The binder covered a patch of a DUF2442 domain-containing protein from Burkholderiaceae where a loop, a strand and a short helical turn lie together, mixing nonpolar and charged side chains. The binder was a nanobody, a single antibody domain with three variable loops, CDR1 to CDR3. All structures were computed, and the effects on binding are predictions that no experiment has tested.

Target sequence: MKGAAVNVHFDARFMVLDLADGRAAHFPLSQFPALASASPMEREHFAISIDKQRLYWPELQQDLSVTALLQPLDENTLH

Starting nanobody: EVQLVESGGGLVQAGGSLRLSCVASGITISTNVLAWYRQPPGNERDWVATIWKESLTYADSVKGRFTVSRDNAKNTLYLQMNSLEPEDTATYYCWDFQYDIWGQGTLVTVSS

Predicted complex (target, then binder):
Amino acid sequence: MKGAAVNVHFDARFMVLDLADGRAAHFPLSQFPALASASPMEREHFAISIDKQRLYWPELQQDLSVTALLQPLDENTLH
Amino acid sequence: EVQLVESGGGLVQAGGSLRLSCVASGITISTNVLAWYRQPPGNERDWVATIWKESLTYADSVKGRFTVSRDNAKNTLYLQMNSLEPEDTATYYCWDFQYDIWGQGTLVTVSS
Repeated sequence: MKGAAVNVHFDARFMVLDLADGRAAHFPLSQFPALASASPMEREHFAISIDKQRLYWPELQQDLSVTALLQPLDENTLH
Repeated sequence: EVQLVESGGGLVQAGGSLRLSCVASGITISTNVLAWYRQPPGNERDWVATIWKESLTYADSVKGRFTVSRDNAKNTLYLQMNSLEPEDTATYYCWDFQYDIWGQGTLVTVSS
């Protein structure tokens, strides 16, 4: 089942993806070199697709799939 | 129905200029990420320029020559192309990120 993204935010080490069901997923920022090297303003300048399955940072040309991001956090990796 | 329709392509001599238009219907483009892509004959589709809010970004190959803009009242995206080179020959497409829709394209041919 696909998660639906409602927000993205960052701390010093992680990209944090907020989902419509209230969960938050954390991804090491090092996994996204363009985001890791970007300014705070560039990181916050993103769009979420209408189906909430895609994230896009136009200034960085970074496109991420919510489904792909959440695949490793599925039943096989979470307890 | 959501639709994007490009126009303004044609034949132009190197050094010339063209302005492309992309008229949107069924969506309001003012709040969306809009982009121009181009596909040279026999090649992959390449990114050209993006507009979102106040942010304008360009591929290195077109910086200083191309300008993207939009007219929200006409629900239209523009690409002003100056100092055209034969390498700019391609079918030009507009794209809306939020809805993941493309126009049918408009052909630009730049002769030497």

Residues are numbered sequentially along each chain, without an antibody numbering scheme. In the starting model, CDR3 lay along the target's Ala47 to Ile50 and Arg54 to Tyr56. CDR1 met target Tyr56 and Pro58, CDR2 reached target His45, Ala47, Pro58 and Glu59, and the binder's framework residue Trp47 rested against target Gln61. Each variant was made from the running best, initially this design, and compared with it. Edits always refer to the binder.

## Variant 1: Y99F

Tyr99 in CDR3 leaned against target Ile50, and Y99F removed its hydroxyl. The edit was predicted to destabilize the complex greatly and was dropped. No reliable binding arrangement emerged. Phenylalanine keeps the ring, so the Ile50 contact alone did not explain the loss.

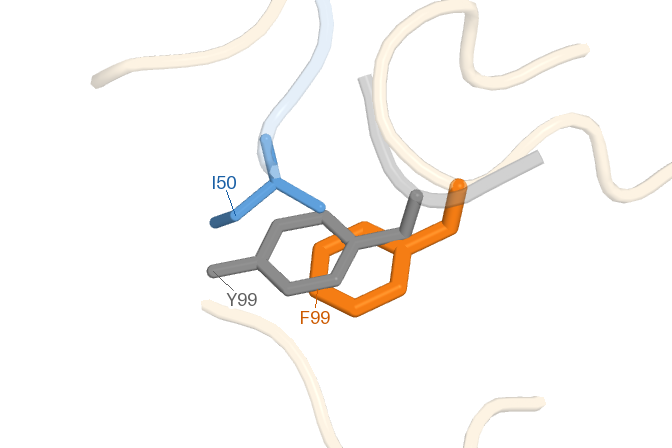
Y99F is shown with the old side chain in gray, the new one in orange and target Ile50 in blue. Throughout, dashed lines are the polar contacts of just the one model drawn; the text counts only contacts that most of the models share.

## Variant 2: Q98H

Q98H replaced a CDR3 glutamine whose backbone was hydrogen-bonded to that of target Ile50. Predicted stability was about the same, and the edit was not kept. Histidine made the same bond, which needs no side-chain atoms and probably tolerated the swap for that reason.

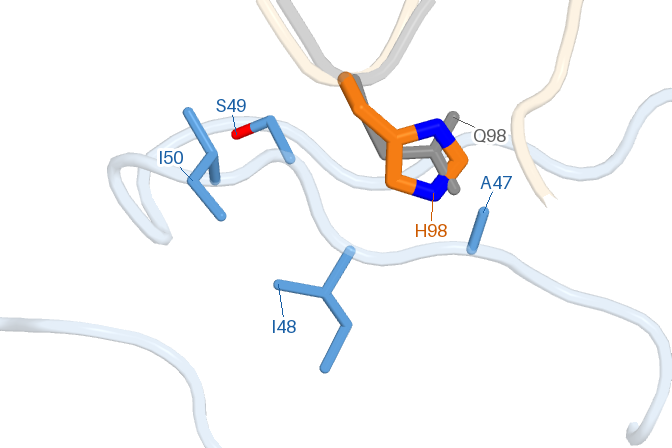
Q98H appears beside target Ala47, Ile48, Ser49 and Ile50.

## Variant 3: S55T, T57N and Q98H

In CDR2, Ser55 formed a hydrogen bond with target Glu59, and Thr57 lay against the same residue. S55T and T57N were combined with Q98H, opposite target Ile50. Together they were predicted to leave stability essentially unchanged, so the starting design stayed. Binder Thr55 traded the hydrogen bond for packing against target His45 and Glu59, perhaps an even exchange, while the other edited positions kept their contacts.

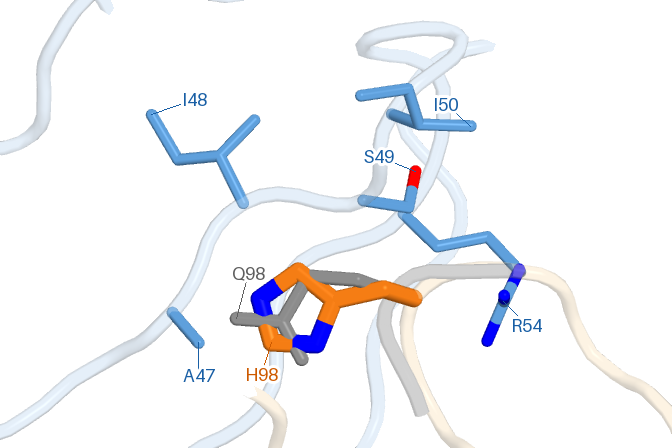
The Q98H edit of this variant is drawn with target Ala47 to Ile50 and Arg54.

## Variant 4: D100K

Asp100 in CDR3 sat against target Arg54, and D100K reversed its charge. A large destabilization was predicted, and the edit was discarded. The nanobody could no longer be placed with confidence, plausibly because attraction to the positive arginine had turned into repulsion.

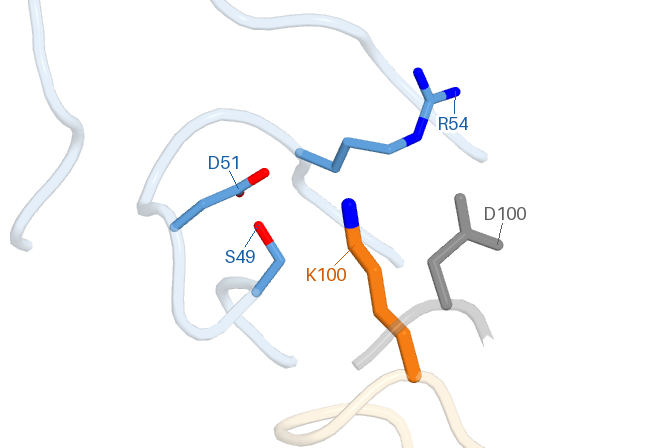
D100K is shown near target Ser49, Asp51 and Arg54.

## Variant 5: V33Y

V33Y put an aromatic ring in place of the CDR1 valine that touched target Tyr56 and Pro58. It was predicted to destabilize the complex severely and was rejected. The model gave no dependable pose, and tyrosine may have been too bulky for the space.

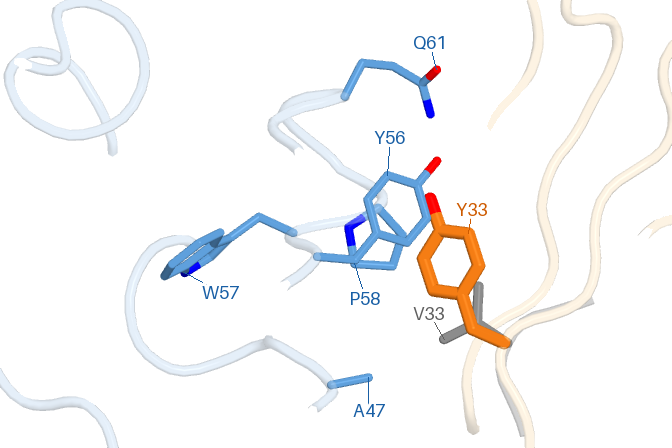
V33Y is laid onto the earlier design's pose, among target Ala47, Tyr56, Trp57, Pro58 and Gln61.

## Variant 6: W52N

Trp52 in CDR2 spread across target His45, Ala47 and Pro58. Replacing it with a small amide, W52N, was predicted to be strongly destabilizing, so tryptophan remained. The binding geometry became uncertain, probably because asparagine could not cover the surface spanned by the broad indole ring.

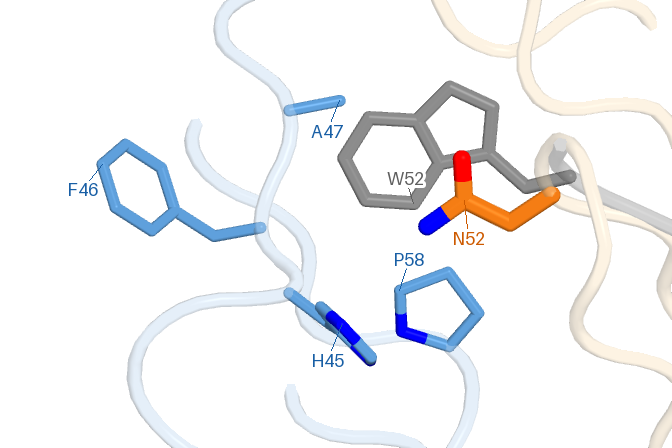
W52N faces target His45, Phe46, Ala47 and Pro58.

## Variant 7: W52E

W52E exchanged the same tryptophan, over target His45, Ala47 and Pro58, for glutamate. This too was predicted to destabilize the complex greatly and was set aside. Again no convincing pose was found. Besides the likely loss of packing, a charge is costly to remove from water against alanine and proline.

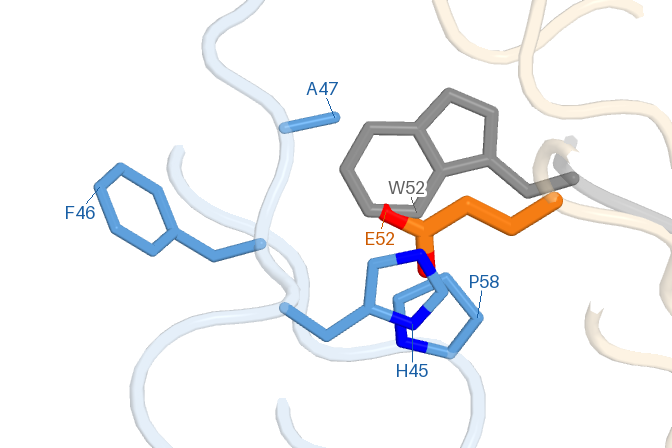
W52E is overlaid on the earlier design's pose, with target His45, Phe46, Ala47 and Pro58.

## Variant 8: V33L

V33L lengthened the aliphatic side chain that met target Tyr56 and Pro58. The edit was predicted to stabilize the complex, and this variant became the running best. Leucine kept those contacts and also reached target Ala47, while binder Trp52 gained a hydrogen bond to the backbone of target Phe46. Read alongside V33Y, this suggested a space with room for one more carbon but too little for a rigid ring.

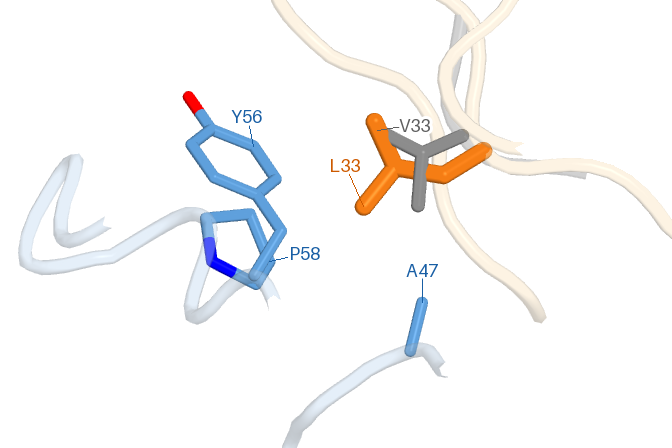
V33L sits among target Ala47, Tyr56 and Pro58.

## Variant 9: Q98H

With Leu33 in place, binder Gln98 touched target Ser49 and made backbone hydrogen bonds to target Ile50 and Arg54. In this setting Q98H was predicted to stabilize the complex, and it joined V33L in the running best. Histidine showed only the Ile50 backbone bond, so the contacts did not explain the gain. Since the same edit had been neutral earlier, its value apparently depended on the surrounding design.

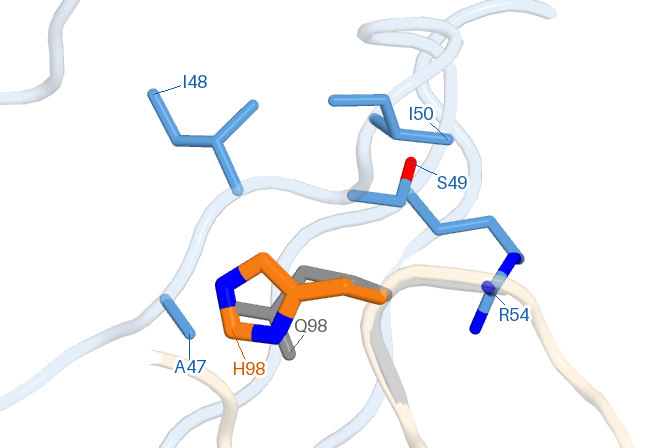
Q98H is seen with target Ala47, Ile48, Ser49, Ile50 and Arg54.

## Variant 10: Y99N

Y99N swapped the tyrosine resting on target Ile50 for a short polar residue. The prediction was a less stable complex, and the edit was not retained. Asparagine only grazed Ile50, so lost packing was a likely cause. Phenylalanine had fared worse still, though in the starting design, which hinted that a polar group mattered here as well.

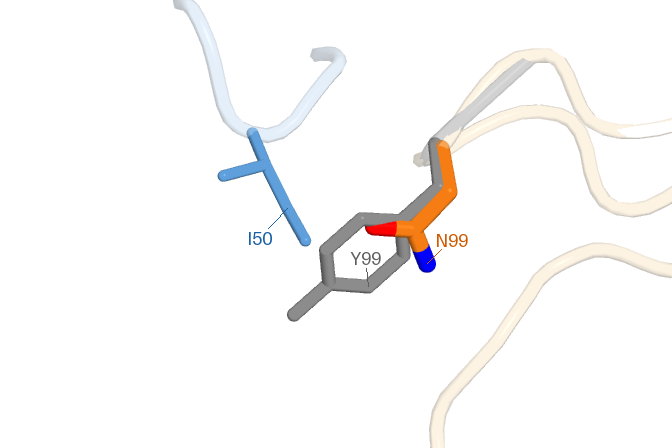
Y99N is drawn next to target Ile50.

## Variant 11: L34I, S55T and T57N

L34I altered a CDR1 residue with no consistent target contact. It came with S55T and T57N, at the positions that respectively hydrogen-bonded to and lay against target Glu59. The set was predicted to destabilize the complex and was dropped. Binder Asn57 still met Glu59, but Thr55 touched target His45 instead. Binder Trp52 also lost its bond to target Phe46, and binder Trp95 its contact with target Tyr56. These losses may have contributed, though no single edit could be blamed.

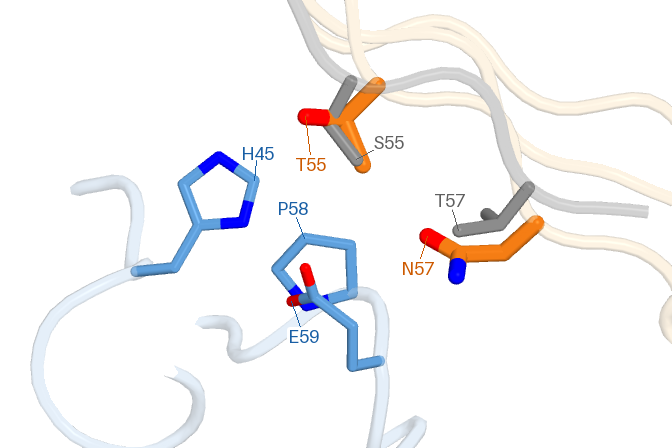
S55T and T57N are shown with target His45, Pro58 and Glu59.

## Variant 12: F97Y

Phe97 in CDR3 nestled among target Ala47, Ile48, Ser49, Arg54, Leu55 and Tyr56, with a backbone hydrogen bond to Arg54. F97Y added a hydroxyl to its ring. The complex was predicted to be far less stable, and phenylalanine stayed. No trustworthy pose remained, suggesting that this enclosed site lacked either room or a bonding partner for the hydroxyl.

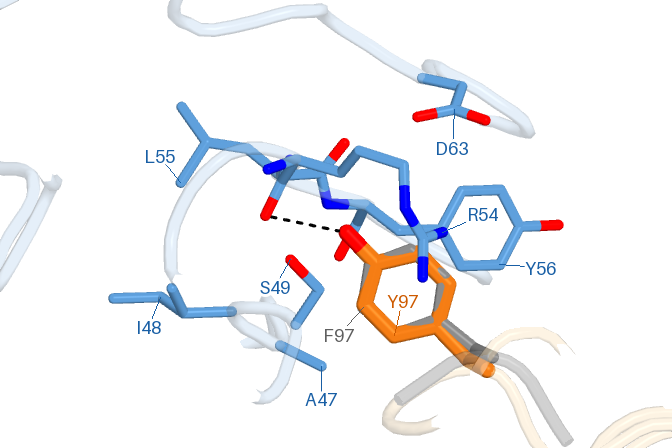
F97Y appears with target Ala47 to Ser49, Arg54 to Tyr56, and Asp63.

## Variant 13: K53R

Lys53 in CDR2 had no lasting contact with the target. K53R was predicted neither to stabilize nor to destabilize the complex appreciably, and it was not adopted. Arginine kept the positive charge and likewise found no steady partner, which probably explained the indifference.

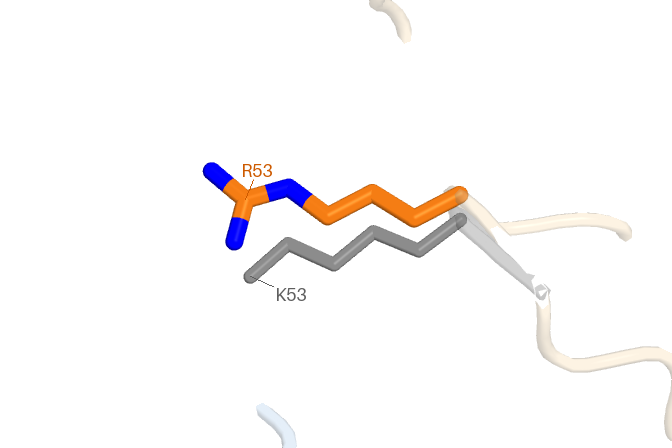
K53R is shown with no target residue close enough to draw.

## Variant 14: L33A, W52L and F97M

These edits changed binder Leu33, which touched target Ala47, Tyr56 and Pro58; binder Trp52, which covered target His45 to Ala47 and Pro58; and binder Phe97, between the target's loop and strand. The combination was predicted to destabilize the complex and was discarded.

The nanobody shifted. Its Ala33 scarcely reached target Ala47, its Leu52 kept the packing partners but lost the Phe46 hydrogen bond, and its Met97 met only target Ala47, Tyr56 and Pro58. Binder Trp47 moved from target Gln61 to Pro58 and Glu59, binder Lys53 picked up target Phe46, and binder Asp100 left target Arg54. Smaller nonpolar residues seemed to support a different, poorer fit, although their individual effects could not be separated.

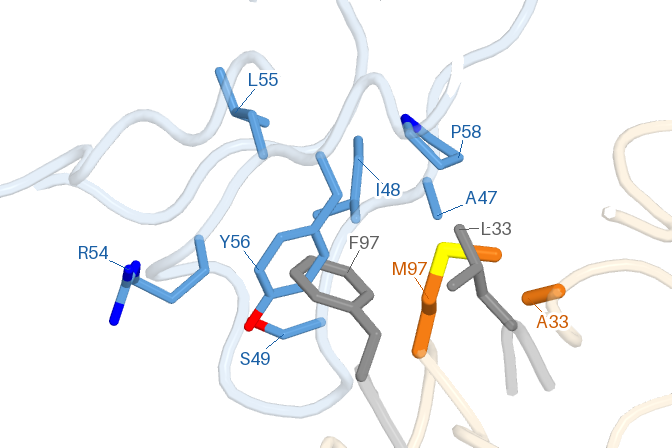
F97M and L33A are drawn with target Ala47 to Ser49, Arg54 to Tyr56, and Pro58.

## Variant 15: F97D

F97D substituted a short acid for the ring held between target Ala47 to Ser49 and Arg54 to Tyr56. It was predicted to destabilize the complex sharply and was rejected. The nanobody's placement became unreliable. Despite the nearby arginine, aspartate probably left the site underfilled and buried a charge.

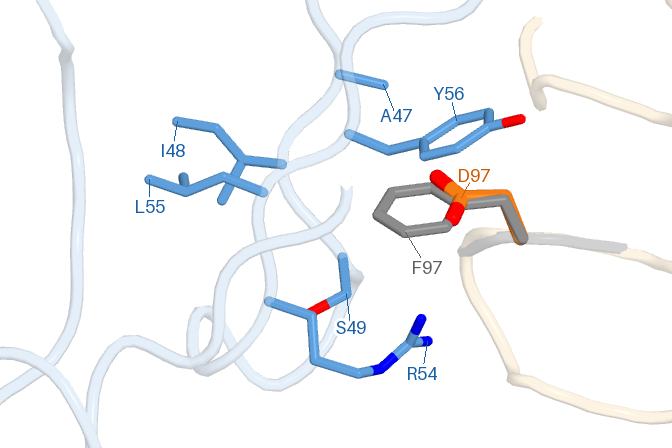
F97D is laid onto the earlier design's pose, beside target Ala47 to Ser49 and Arg54 to Tyr56.

## Variant 16: N32H, S55T and L56I

Binder Asn32 and Leu56 made no steady target contacts, whereas Ser55 was hydrogen-bonded to target Glu59. N32H, S55T and L56I together were predicted to stabilize the complex, and all three entered the running best. Binder His32 and Ile56 also lacked steady contacts, and Thr55 lay against target His45 and Glu59. Binder Trp52 gained a backbone hydrogen bond to target His45, while binder Trp95 lost touch with target Tyr56. CDR2 may have settled more snugly, but the credit belonged to the set, as S55T had also appeared in neutral and unfavorable combinations.

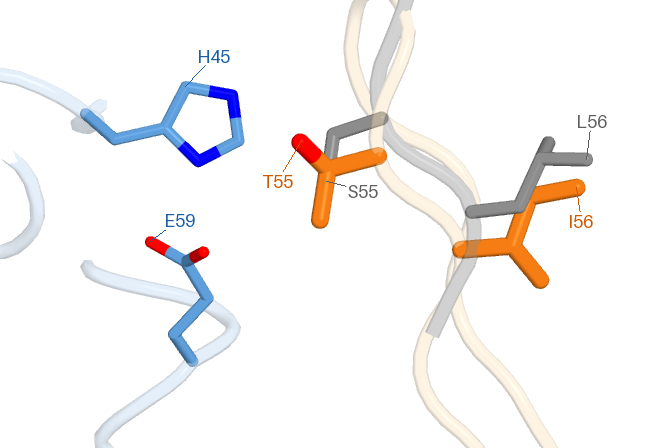
S55T and L56I are shown with target His45 and Glu59.

## Variant 17: L33V, H98Q and D100G

L33V restored valine against target Ala47, Tyr56 and Pro58, and H98Q restored glutamine where the backbone now bonded to target Ile50 and Arg54. D100G removed the side chain lying against Arg54. A large destabilization was predicted, and the running best stood. The model offered no credible pose. Undoing earlier gains probably contributed, and glycine may have cost a charge attraction or loosened CDR3, but its effect was not isolated.

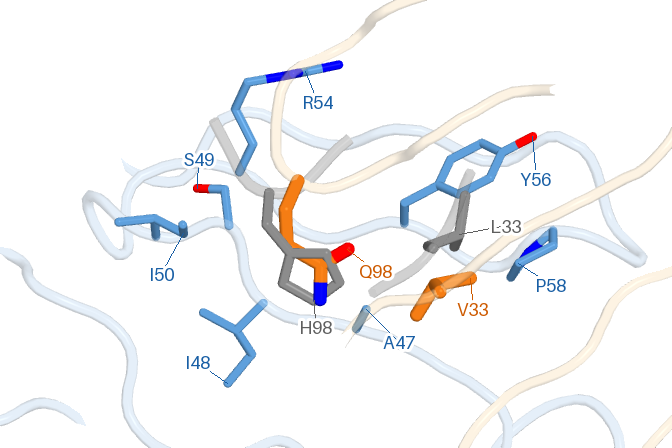
H98Q and L33V appear with target Ala47 to Ile50, Arg54, Tyr56 and Pro58.

## The resulting design

The best design overall was variant 16, carrying N32H, V33L, S55T, L56I and Q98H. Its interface was modeled with confidence, and its complex was predicted to be far more stable than the starting one.

Final nanobody: EVQLVESGGGLVQAGGSLRLSCVASGITISTHLLAWYRQPPGNERDWVATIWKETITYADSVKGRFTVSRDNAKNTLYLQMNSLEPEDTATYYCWDFHYDIWGQGTLVTVSS

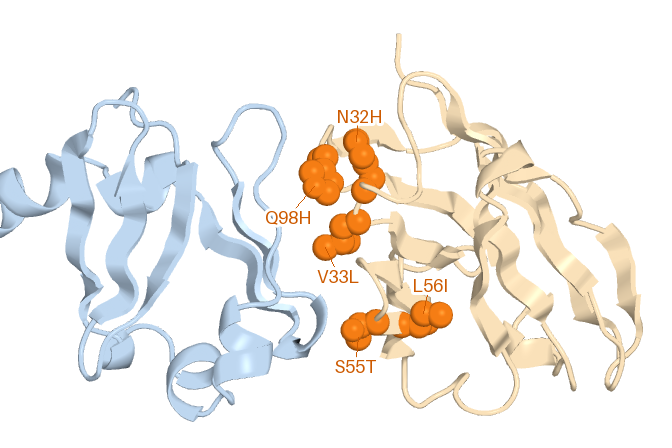
The whole final complex is shown with the target in pale blue, the binder in pale orange and the side chains that differ from the start as orange spheres.

## What the predictions favored

The predictions favored a closely fitted nonpolar core on the binder: Phe97 between the target's loop and strand, the broad ring of Trp52 over target His45 to Ala47 and Pro58, and a medium aliphatic side chain, Leu33, against target Ala47, Tyr56 and Pro58. Beside this core, they favored binder Tyr99, with both ring and hydroxyl, on target Ile50, and acidic Asp100 next to target Arg54. Binder position 98 supplied backbone hydrogen bonding, with histidine preferred once Leu33 was present. Small polar residues at binder positions 55 and 57 covered target Glu59, though these were only varied in combinations.

The changes to avoid, by these predictions, were tyrosine at binder position 33 or 97, small polar or acidic replacements for Trp52 or Phe97, loss of either part of Tyr99, a positive charge facing target Arg54, and shrinking the core residues all at once.